# Designing a minibinder against CheW

The target is the bacterial chemotaxis protein CheW.

Target sequence: MPSKTTMAGHLSLFDDDLEELDLSIIHRQGTQLITFMLGQEKYGLKILSVRELVSYPETITRIPGMPAFIVGMINLRGLVVPVMDLRIRFQMESLDYNQFTVIVIVQVENKLVGLIVDSVADVVYLEEETTQSSKDLTTSIDTKFISGVANIKDDMVILLDADYLLSEEELQLIPQQSTGPQPT

Starting binder: PPPPIKMEKTPNSITVQAGDEFKLTFYPEDGMATIDIDIKRPINDEEVEAFSELLKLFKKWQKERQ

Predicted structure:
């Protein structure tokens, strides 16, 4: 029985015990999200999936033969990065792009994909106890894209997973950006 | 102890960094922010705050564009 370690007779030992327990309570646990807007709804992506934020450029180069939700591509320091319009992907009403429009660059497996969003909002901390299954909520977007829903700072945040945004078949339509043959 | 948050401002960039594994850079002239996070642990509260401040700078830049 490690009574000397658990006794914490000194305040710093108490702080160590409180730090161990309070790290699970005081310091937020879970996933950090970047949030963004599509219309009046707030969405979230894991920060670790995001590589870059790019203000929407005045022009995007079209790519023939891609699905409608891939509206074009951008040149990201020599890499060709296709850009997905999330409103089109989610079958939402289209709105014009403006000065607040952002392309969020995410990594999906070994490929970079840009996501057009209306605006970026904030970085928030997701706690698992605030997350609800998408099966418990009715939304206008297809639940296959949704990993959960959470209330954060009085806002409902629809949780997306970058890996859910493209099917395996759709991901294969995106050219390799780093190396040669497709993995089998 | 966790590495301290360090902010560096150059004519072309604003960088917030903690050690070698957490680096955020905003490039005002390009309207671009890079996110270089290679941490195997959860991001701590100071790092989340730094990211939030970088987003505020990015959004302020968007609002003030001519």
């Amino acid at each position: 029985m490690p009574s000397k370690t658990t006794m914490a007779g000194h305040l710093s030992l108490f702080d160590d015990d409180l730090e161990e327990l309070d790290l699970s309570i005081i310091h937020r646990q879970g996933t950090q999200l970047i949030t963004f807007m599509l219309g009046q709804e707030k969405y979230g992506l894991k920060i670790l999936s995001v590589r870059e934020l790019v203000s929407y450029p005045e022009t995007i180069t079209r790519i023939p033969g891609m699905p409608a939700f891939i509206v074009g591509m951008i040149n990201l320091r020599g890499l060709v990065v296709p850009v997905m319009d999330l409103r089109i992907r989610f079958q939402m009403e289209s709105l014009d792009y403006n000065q607040f429009t952002v392309i969020v660059i995410v990594q999906v497996e070994n490929k970079l994909v840009g996501l057009i969003v209306d605006s970026v909002a904030d970085v928030v901390y997701l706690e698992e106890e605030t997350t609800q299954s998408s099966k418990d909520l009715t939304t206008s977007i297809d639940t296959k894209f949704i990993s959960g829903v959470a209330n954060i700072k009085d806002d409902m945040v629809i949780l997306l997973d970058a890996d859910y945004l493209l099917s395996e078949e759709e991901l294969q339509l995106i050219p390799q950006q780093s190396t040669g043959p497709q993995p089998t | 102890p966790p590495p301290p948050i360090k902010m560096e401002k150059t004519p072309n960039s604003i960088t917030v960094q903690a050690g070698d594994e957490f680096k955020l850079t905003f490039y005002p002239e390009d309207g671009m922010a890079t996110i270089d996070i290679d941490i195997k642990r959860p991001i701590n509260d100071e790092e989340v705050e730094a990211f939030s401040e970088l987003l505020k700078l990015f959004k302020k830049w968007q609002k003030e564009r001519q």

All structures and effects on binding described here are computed rather than measured.

1. The first variant is Q62K, at a helix glutamine that hydrogen-bonds to the target backbone at Gln99 and Phe100 and rests against Phe100. It is predicted to be severely damaging, so the starting design remains the running best. The lysine reaches target Ser55, Thr101 and Val102, but the bond to Phe100 disappears, the pose shifts and binder Phe58 leaves Ser55. The longer, charged side chain may unsettle the neighboring packing.

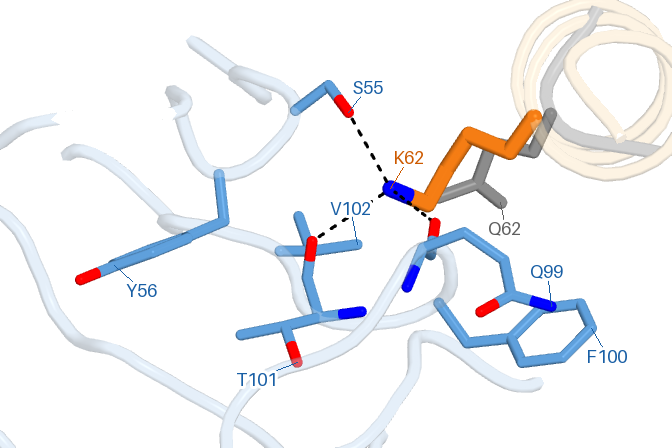
Q62K, with the old side chain gray, the new one orange and target residues, including Ser55, Gln99 and Phe100, blue. Here and below, any dashes link polar atoms that lie close in one sampled model; some don't hold up in repeat predictions, and the text doesn't count them.

2. L55A and F58W change a helix leucine lying on target Ile34, Asp122 and Val123, and a phenylalanine lying on target Leu53, Ser55, Val102 and Val120. Predicted affinity falls sharply. No reliable bound arrangement emerges, so a cavity at the alanine and crowding at the tryptophan are only guesses.

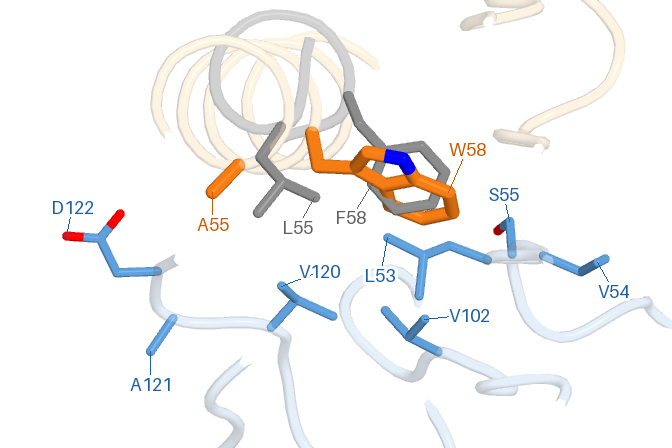
L55A and F58W beside target Leu53, Val102, Val120 and Asp122.

3. D45F replaces a helix aspartate that grazes target His27 and Arg28. The replacement is predicted to be harmless, without benefit, and is not kept. The ring only brushes target Ile25 and Arg28, probably burying too little surface to matter.

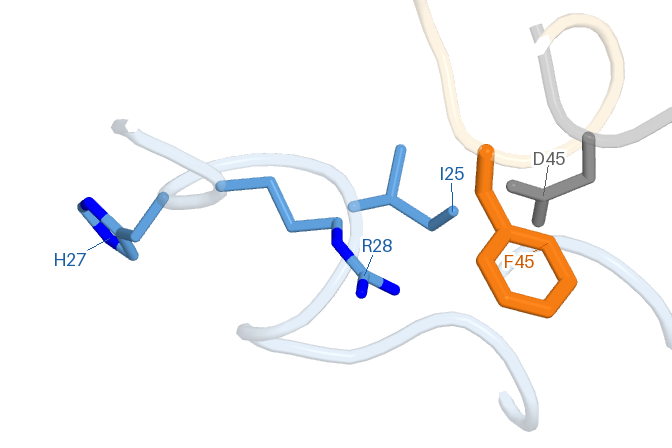
D45F near target Ile25, His27 and Arg28.

4. I35M lies in the binder's fourth strand, where isoleucine contacts target Val50, Arg51 and Glu52 and pairs with the Arg51 backbone. It is predicted to strengthen binding and becomes the running best. Methionine keeps the pairing and trades Val50 for target Leu53, while the helix contacts readjust. Its longer, unbranched side chain may reach that hydrophobic surface more easily.

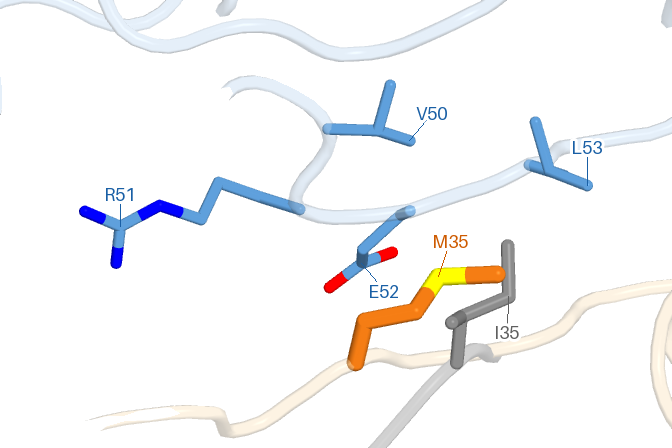
I35M along the target stretch from Val50 to Leu53.

5. M35V changes that methionine, and I37Y replaces a strand isoleucine resting on target Leu48. Together they are expected to hurt. Tyrosine adds a hydrogen bond to the Leu48 backbone, but valine loses target Glu52 and Leu53, and the binder moves. The shorter reach could be responsible, though neither replacement is tested alone.

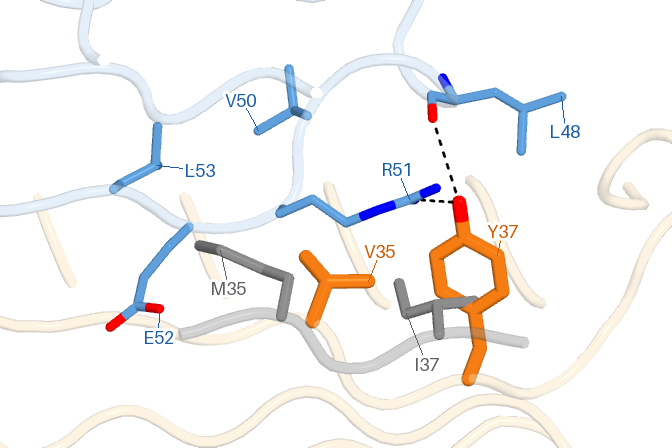
M35V and I37Y with target Leu48, Arg51, Glu52 and Leu53.

6. M7V and P28V alter the first and third strands, at residues with no consistent target contact. The pair is predicted to be advantageous and joins I35M in the running best. Neither valine engages the target, but the fourth strand slips by two residues: binder Ala33, Met35 and Ile37 now pair with target Ser55, Leu53 and Arg51, respectively. Binder Tyr27 also gains a hydrogen bond to target Arg77, and binder Met32 meets target Pro57. Valine suits strands and restores a backbone NH that proline lacks, so the effect may run through the binder's sheet, although the two contributions cannot be separated.

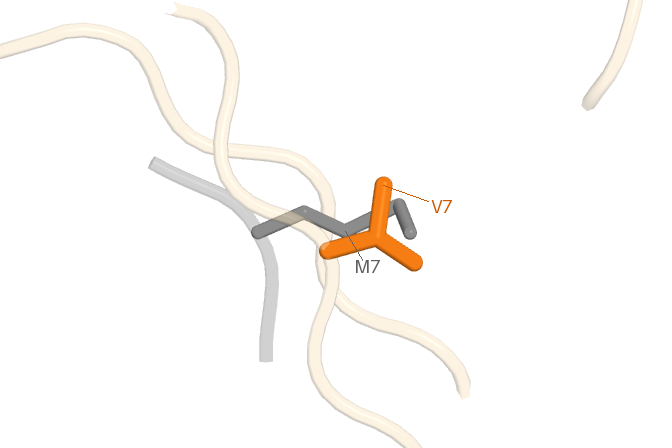
M7V, with no target residue near enough to draw.

7. F58R replaces the ring now seated on target Leu53, Ser55 and Val102, while R65E changes a loop arginine skimming target Ser55, Tyr56 and Gln99. This variant is predicted to weaken binding. The new arginine hydrogen-bonds to Ser55 and keeps Val102 but loses Leu53, and the glutamate makes no lasting contact. Putting a charge on a largely hydrophobic patch is a plausible cost.

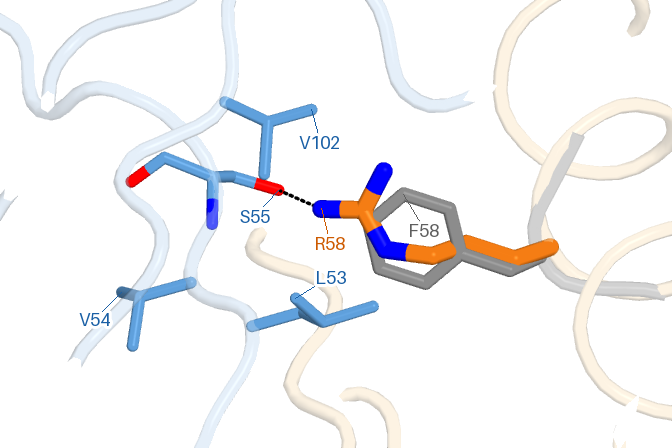
F58R facing target Leu53, Val54, Ser55 and Val102.

8. P42Q replaces a loop proline in light contact with target Gln32. Predicted affinity hardly moves, and the running best stands. The glutamine merely grazes target Gly30, Thr31, Gln32 and Leu48, suggesting a peripheral position.

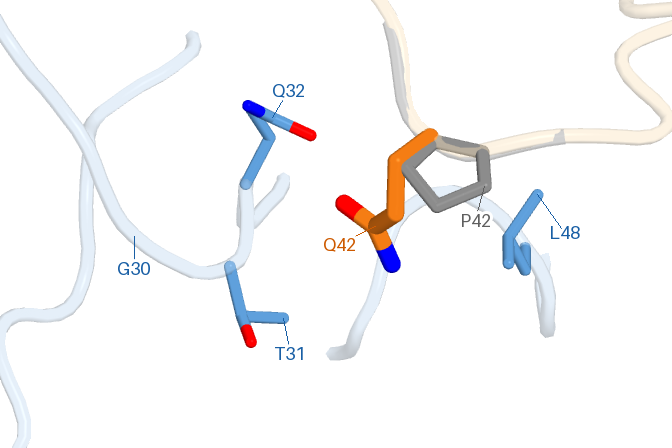
P42Q near target Gly30, Thr31, Gln32 and Leu48.

9. M32R changes the fourth-strand methionine that leans on target Pro57. It is predicted to be tolerated, with no gain to carry forward. Arginine lies against target Val54 instead, and binder Tyr27 loses its bond to target Arg77, so neither original contact seems essential.

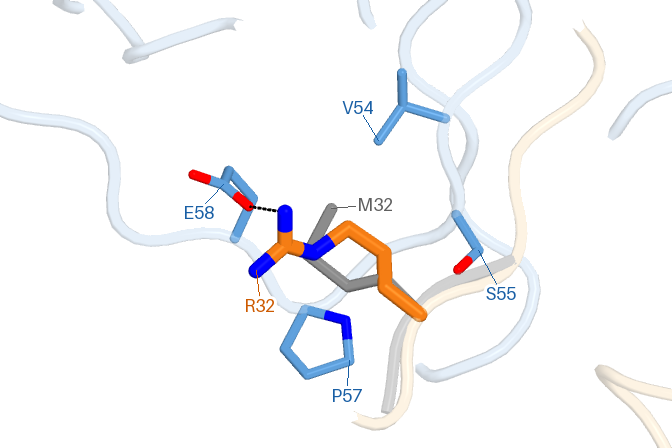
M32R beside target Val54, Ser55, Pro57 and Glu58.

10. D36L removes a negative charge close to target Glu52, and I37V shortens a side chain touching target Arg51 and Glu52. The combination is predicted to be neutral and is set aside. In a shifted pose, leucine contacts Glu52, while valine keeps the Arg51 pairing and touches target Val50. Any relief from repulsion may be offset by lost packing, such as that of binder Ile39 on target Leu48.

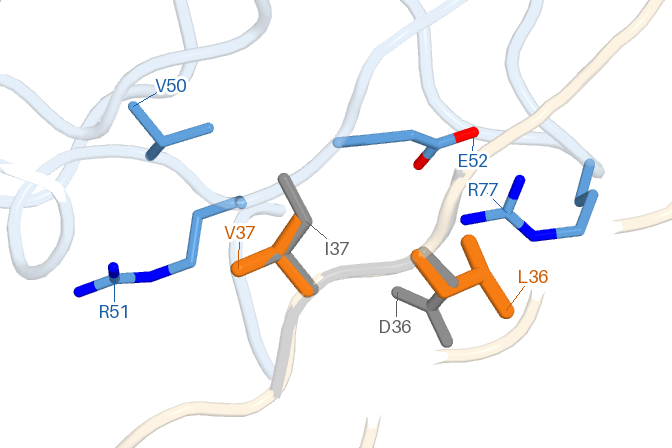
D36L and I37V with target Val50, Arg51, Glu52 and Arg77.

11. Y27Q and W61T remove the tyrosine bonded to target Arg77 and a helix tryptophan that just reaches target Ser55. They are expected neither to help nor to hurt, leaving the running best as it is. Neither new residue holds a target contact, which suggests both rings are dispensable for binding.

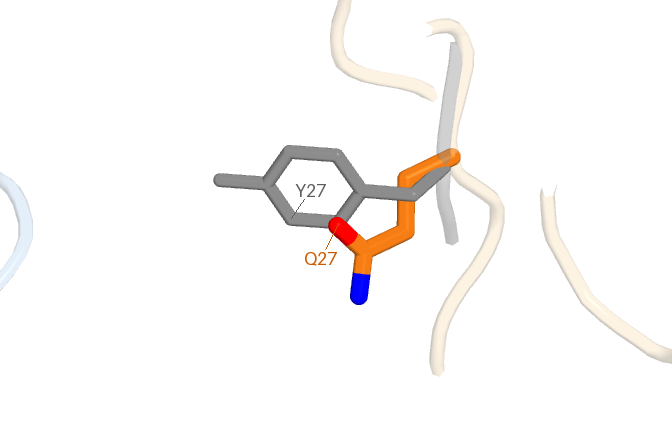
Y27Q, with no target residue within drawing range.

12. I43L changes a loop residue that meets target Gln32 through both packing and a backbone hydrogen bond, and S52T changes a helix serine bonded to target Asp122. Predicted affinity stays level, so neither is kept. Leucine retains only the backbone bond, and threonine gives up Asp122 and brushes target Val123. The lost contacts appear to count for little.

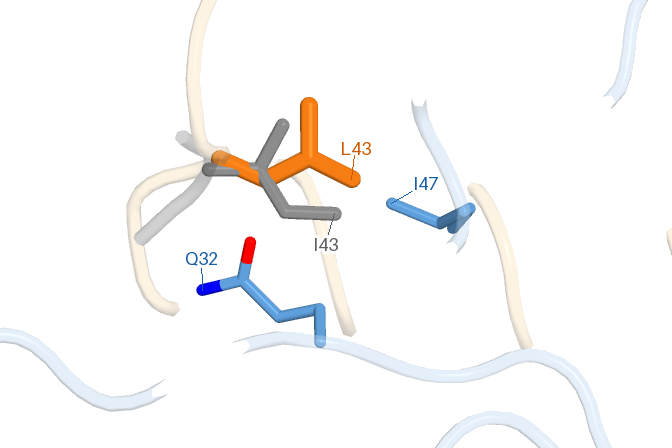
I43L next to target Gln32 and Ile47.

13. A33D alters the alanine paired with target Ser55, while F58L replaces the ring on target Leu53, Ser55 and Val102. The variant is predicted to be harmful. Aspartate preserves the backbone bonds, but leucine keeps only Leu53. Reduced coverage of this patch is a likely cause, though the added charge may contribute.

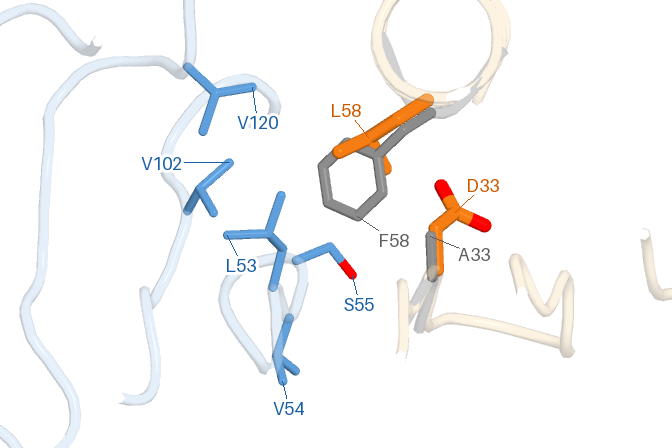
A33D and F58L with target Leu53, Ser55, Val102 and Val120.

14. F51Y adds a hydroxyl to the helix ring nestled against target Ile34, Ile47 and Val123. It is predicted to be tolerated, with no advantage over the running best. Tyrosine holds Ile47 and Val123 while binder Leu55 picks up Ile34, probably leaving the patch similarly covered.

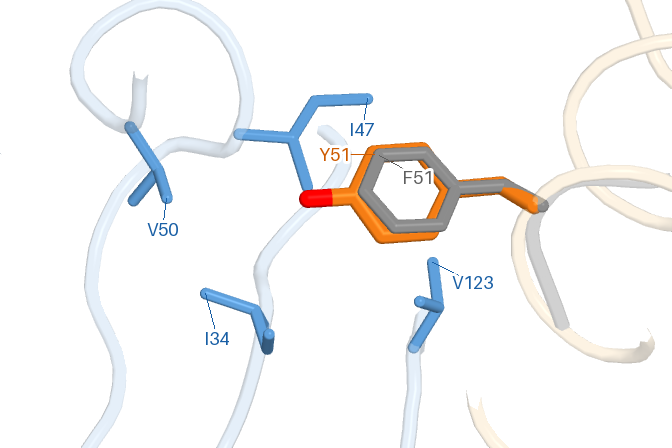
F51Y among target Ile34, Ile47, Val50 and Val123.

15. I37R and I43Y replace the strand isoleucine on target Arg51 and Glu52 and the loop isoleucine on target Gln32. They are predicted to weaken binding greatly. Tyrosine keeps the backbone bond to Gln32 and reaches target Ile47 and Leu48, but arginine has no stable contact, and the strand slips back toward its starting register. Repulsion from target Arg51 or the bulk of the tyrosine could drive that slip.

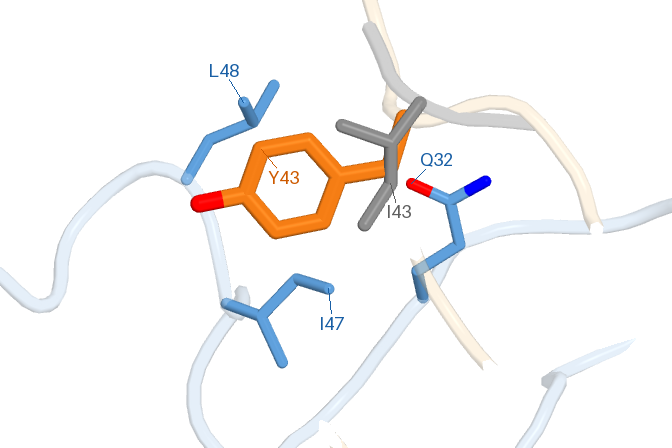
I43Y beside target Gln32, Ile47 and Leu48.

16. F51A takes the ring off target Ile34, Ile47 and Val123, and Q62R changes the glutamine bonded to target Gln99 and Phe100. Predicted affinity falls. Alanine reaches only Val123, while arginine touches both loop residues but loses the bond to Phe100. Either the uncovered hydrophobic surface or another positive charge at binder position 62 could explain it.

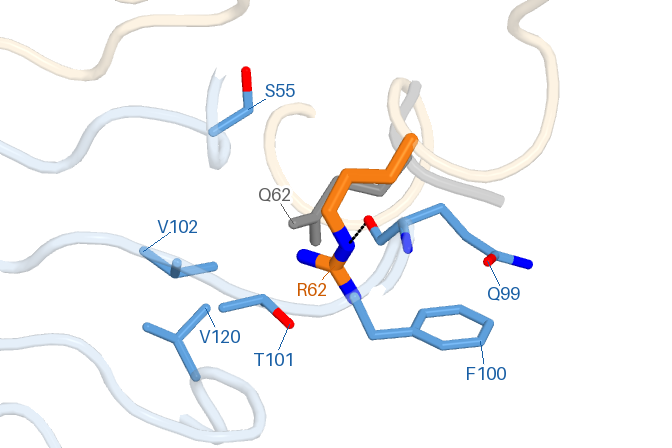
Q62R with target Ser55, Gln99, Phe100 and Val102.

17. R65I replaces the arginine near the binder's end that skims target Ser55, Tyr56 and Gln99. The change is predicted to be harmless but brings no gain and is dropped. Isoleucine only grazes Gln99, consistent with a position that contributes little.

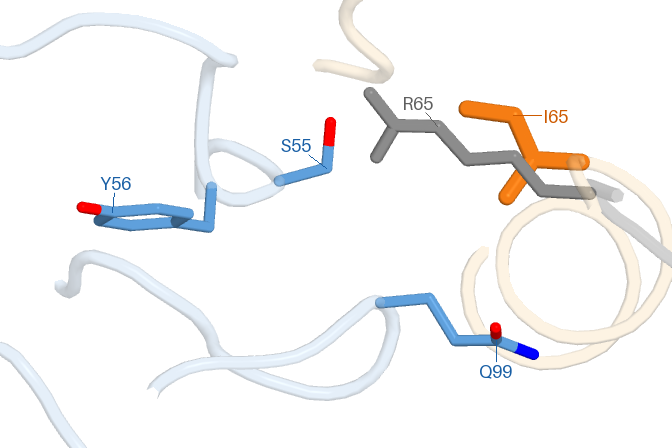
R65I near target Ser55, Tyr56 and Gln99.

18. R41K changes a loop arginine lightly touching target Leu48, and Q62M removes the amide bonded to target Gln99 and Phe100. Predicted affinity is essentially unchanged, and the running best stays. Lysine still brushes Leu48, methionine settles on target Ser55 and Val102, and binder Lys63 meets Phe100. The new packing may compensate for the missing hydrogen bonds.

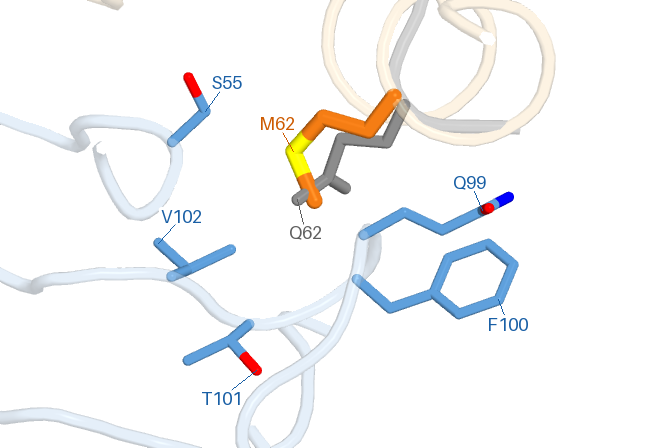
Q62M with target Ser55, Gln99, Phe100 and Val102.

The best design overall is variant 6, carrying M7V, P28V and I35M. It is predicted to bind far more strongly than the starting design, with a confidently modelled interface.

Final binder: PPPPIKVEKTPNSITVQAGDEFKLTFYVEDGMATMDIDIKRPINDEEVEAFSELLKLFKKWQKERQ

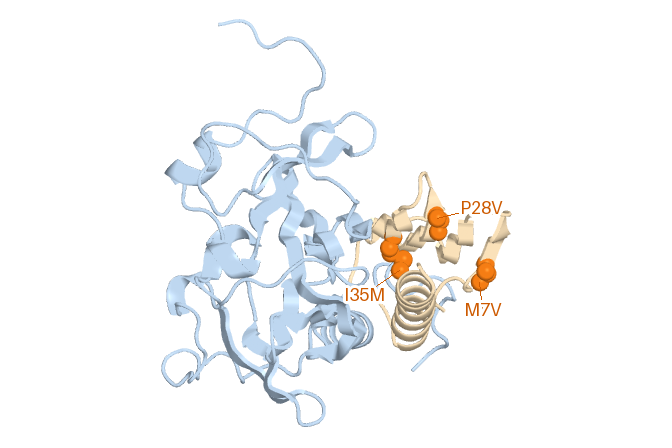
The final complex, with the target pale blue, the binder pale orange and the side chains changed by M7V, P28V and I35M as orange spheres.

Against CheW, the predictions favor a strand paired with the target's backbone and a helix covering the adjacent hydrophobic surface. Binder positions 33, 35 and 37 pair with target Ser55, Leu53 and Arg51. Methionine is favored at 35, and isoleucine or valine suits 37. Valines at binder positions 7 and 28, introduced together, appear to support this register from outside the interface.

On the binder's helix, the predictions favor an aromatic ring at 51 over target Ile47 and Val123, phenylalanine at 58 over target Leu53 and Val102, and retaining leucine at 55 beside target Val120. Binder position 62 accepts uncharged glutamine or methionine, while the replacements tried at 27, 32, 42, 45 and 61 make little predicted difference. The predictions disfavor a positive charge at 62 and, on the weaker evidence of paired replacements, alanine at 51 or 55, arginine or tyrosine at 37, and tryptophan, arginine or leucine at 58.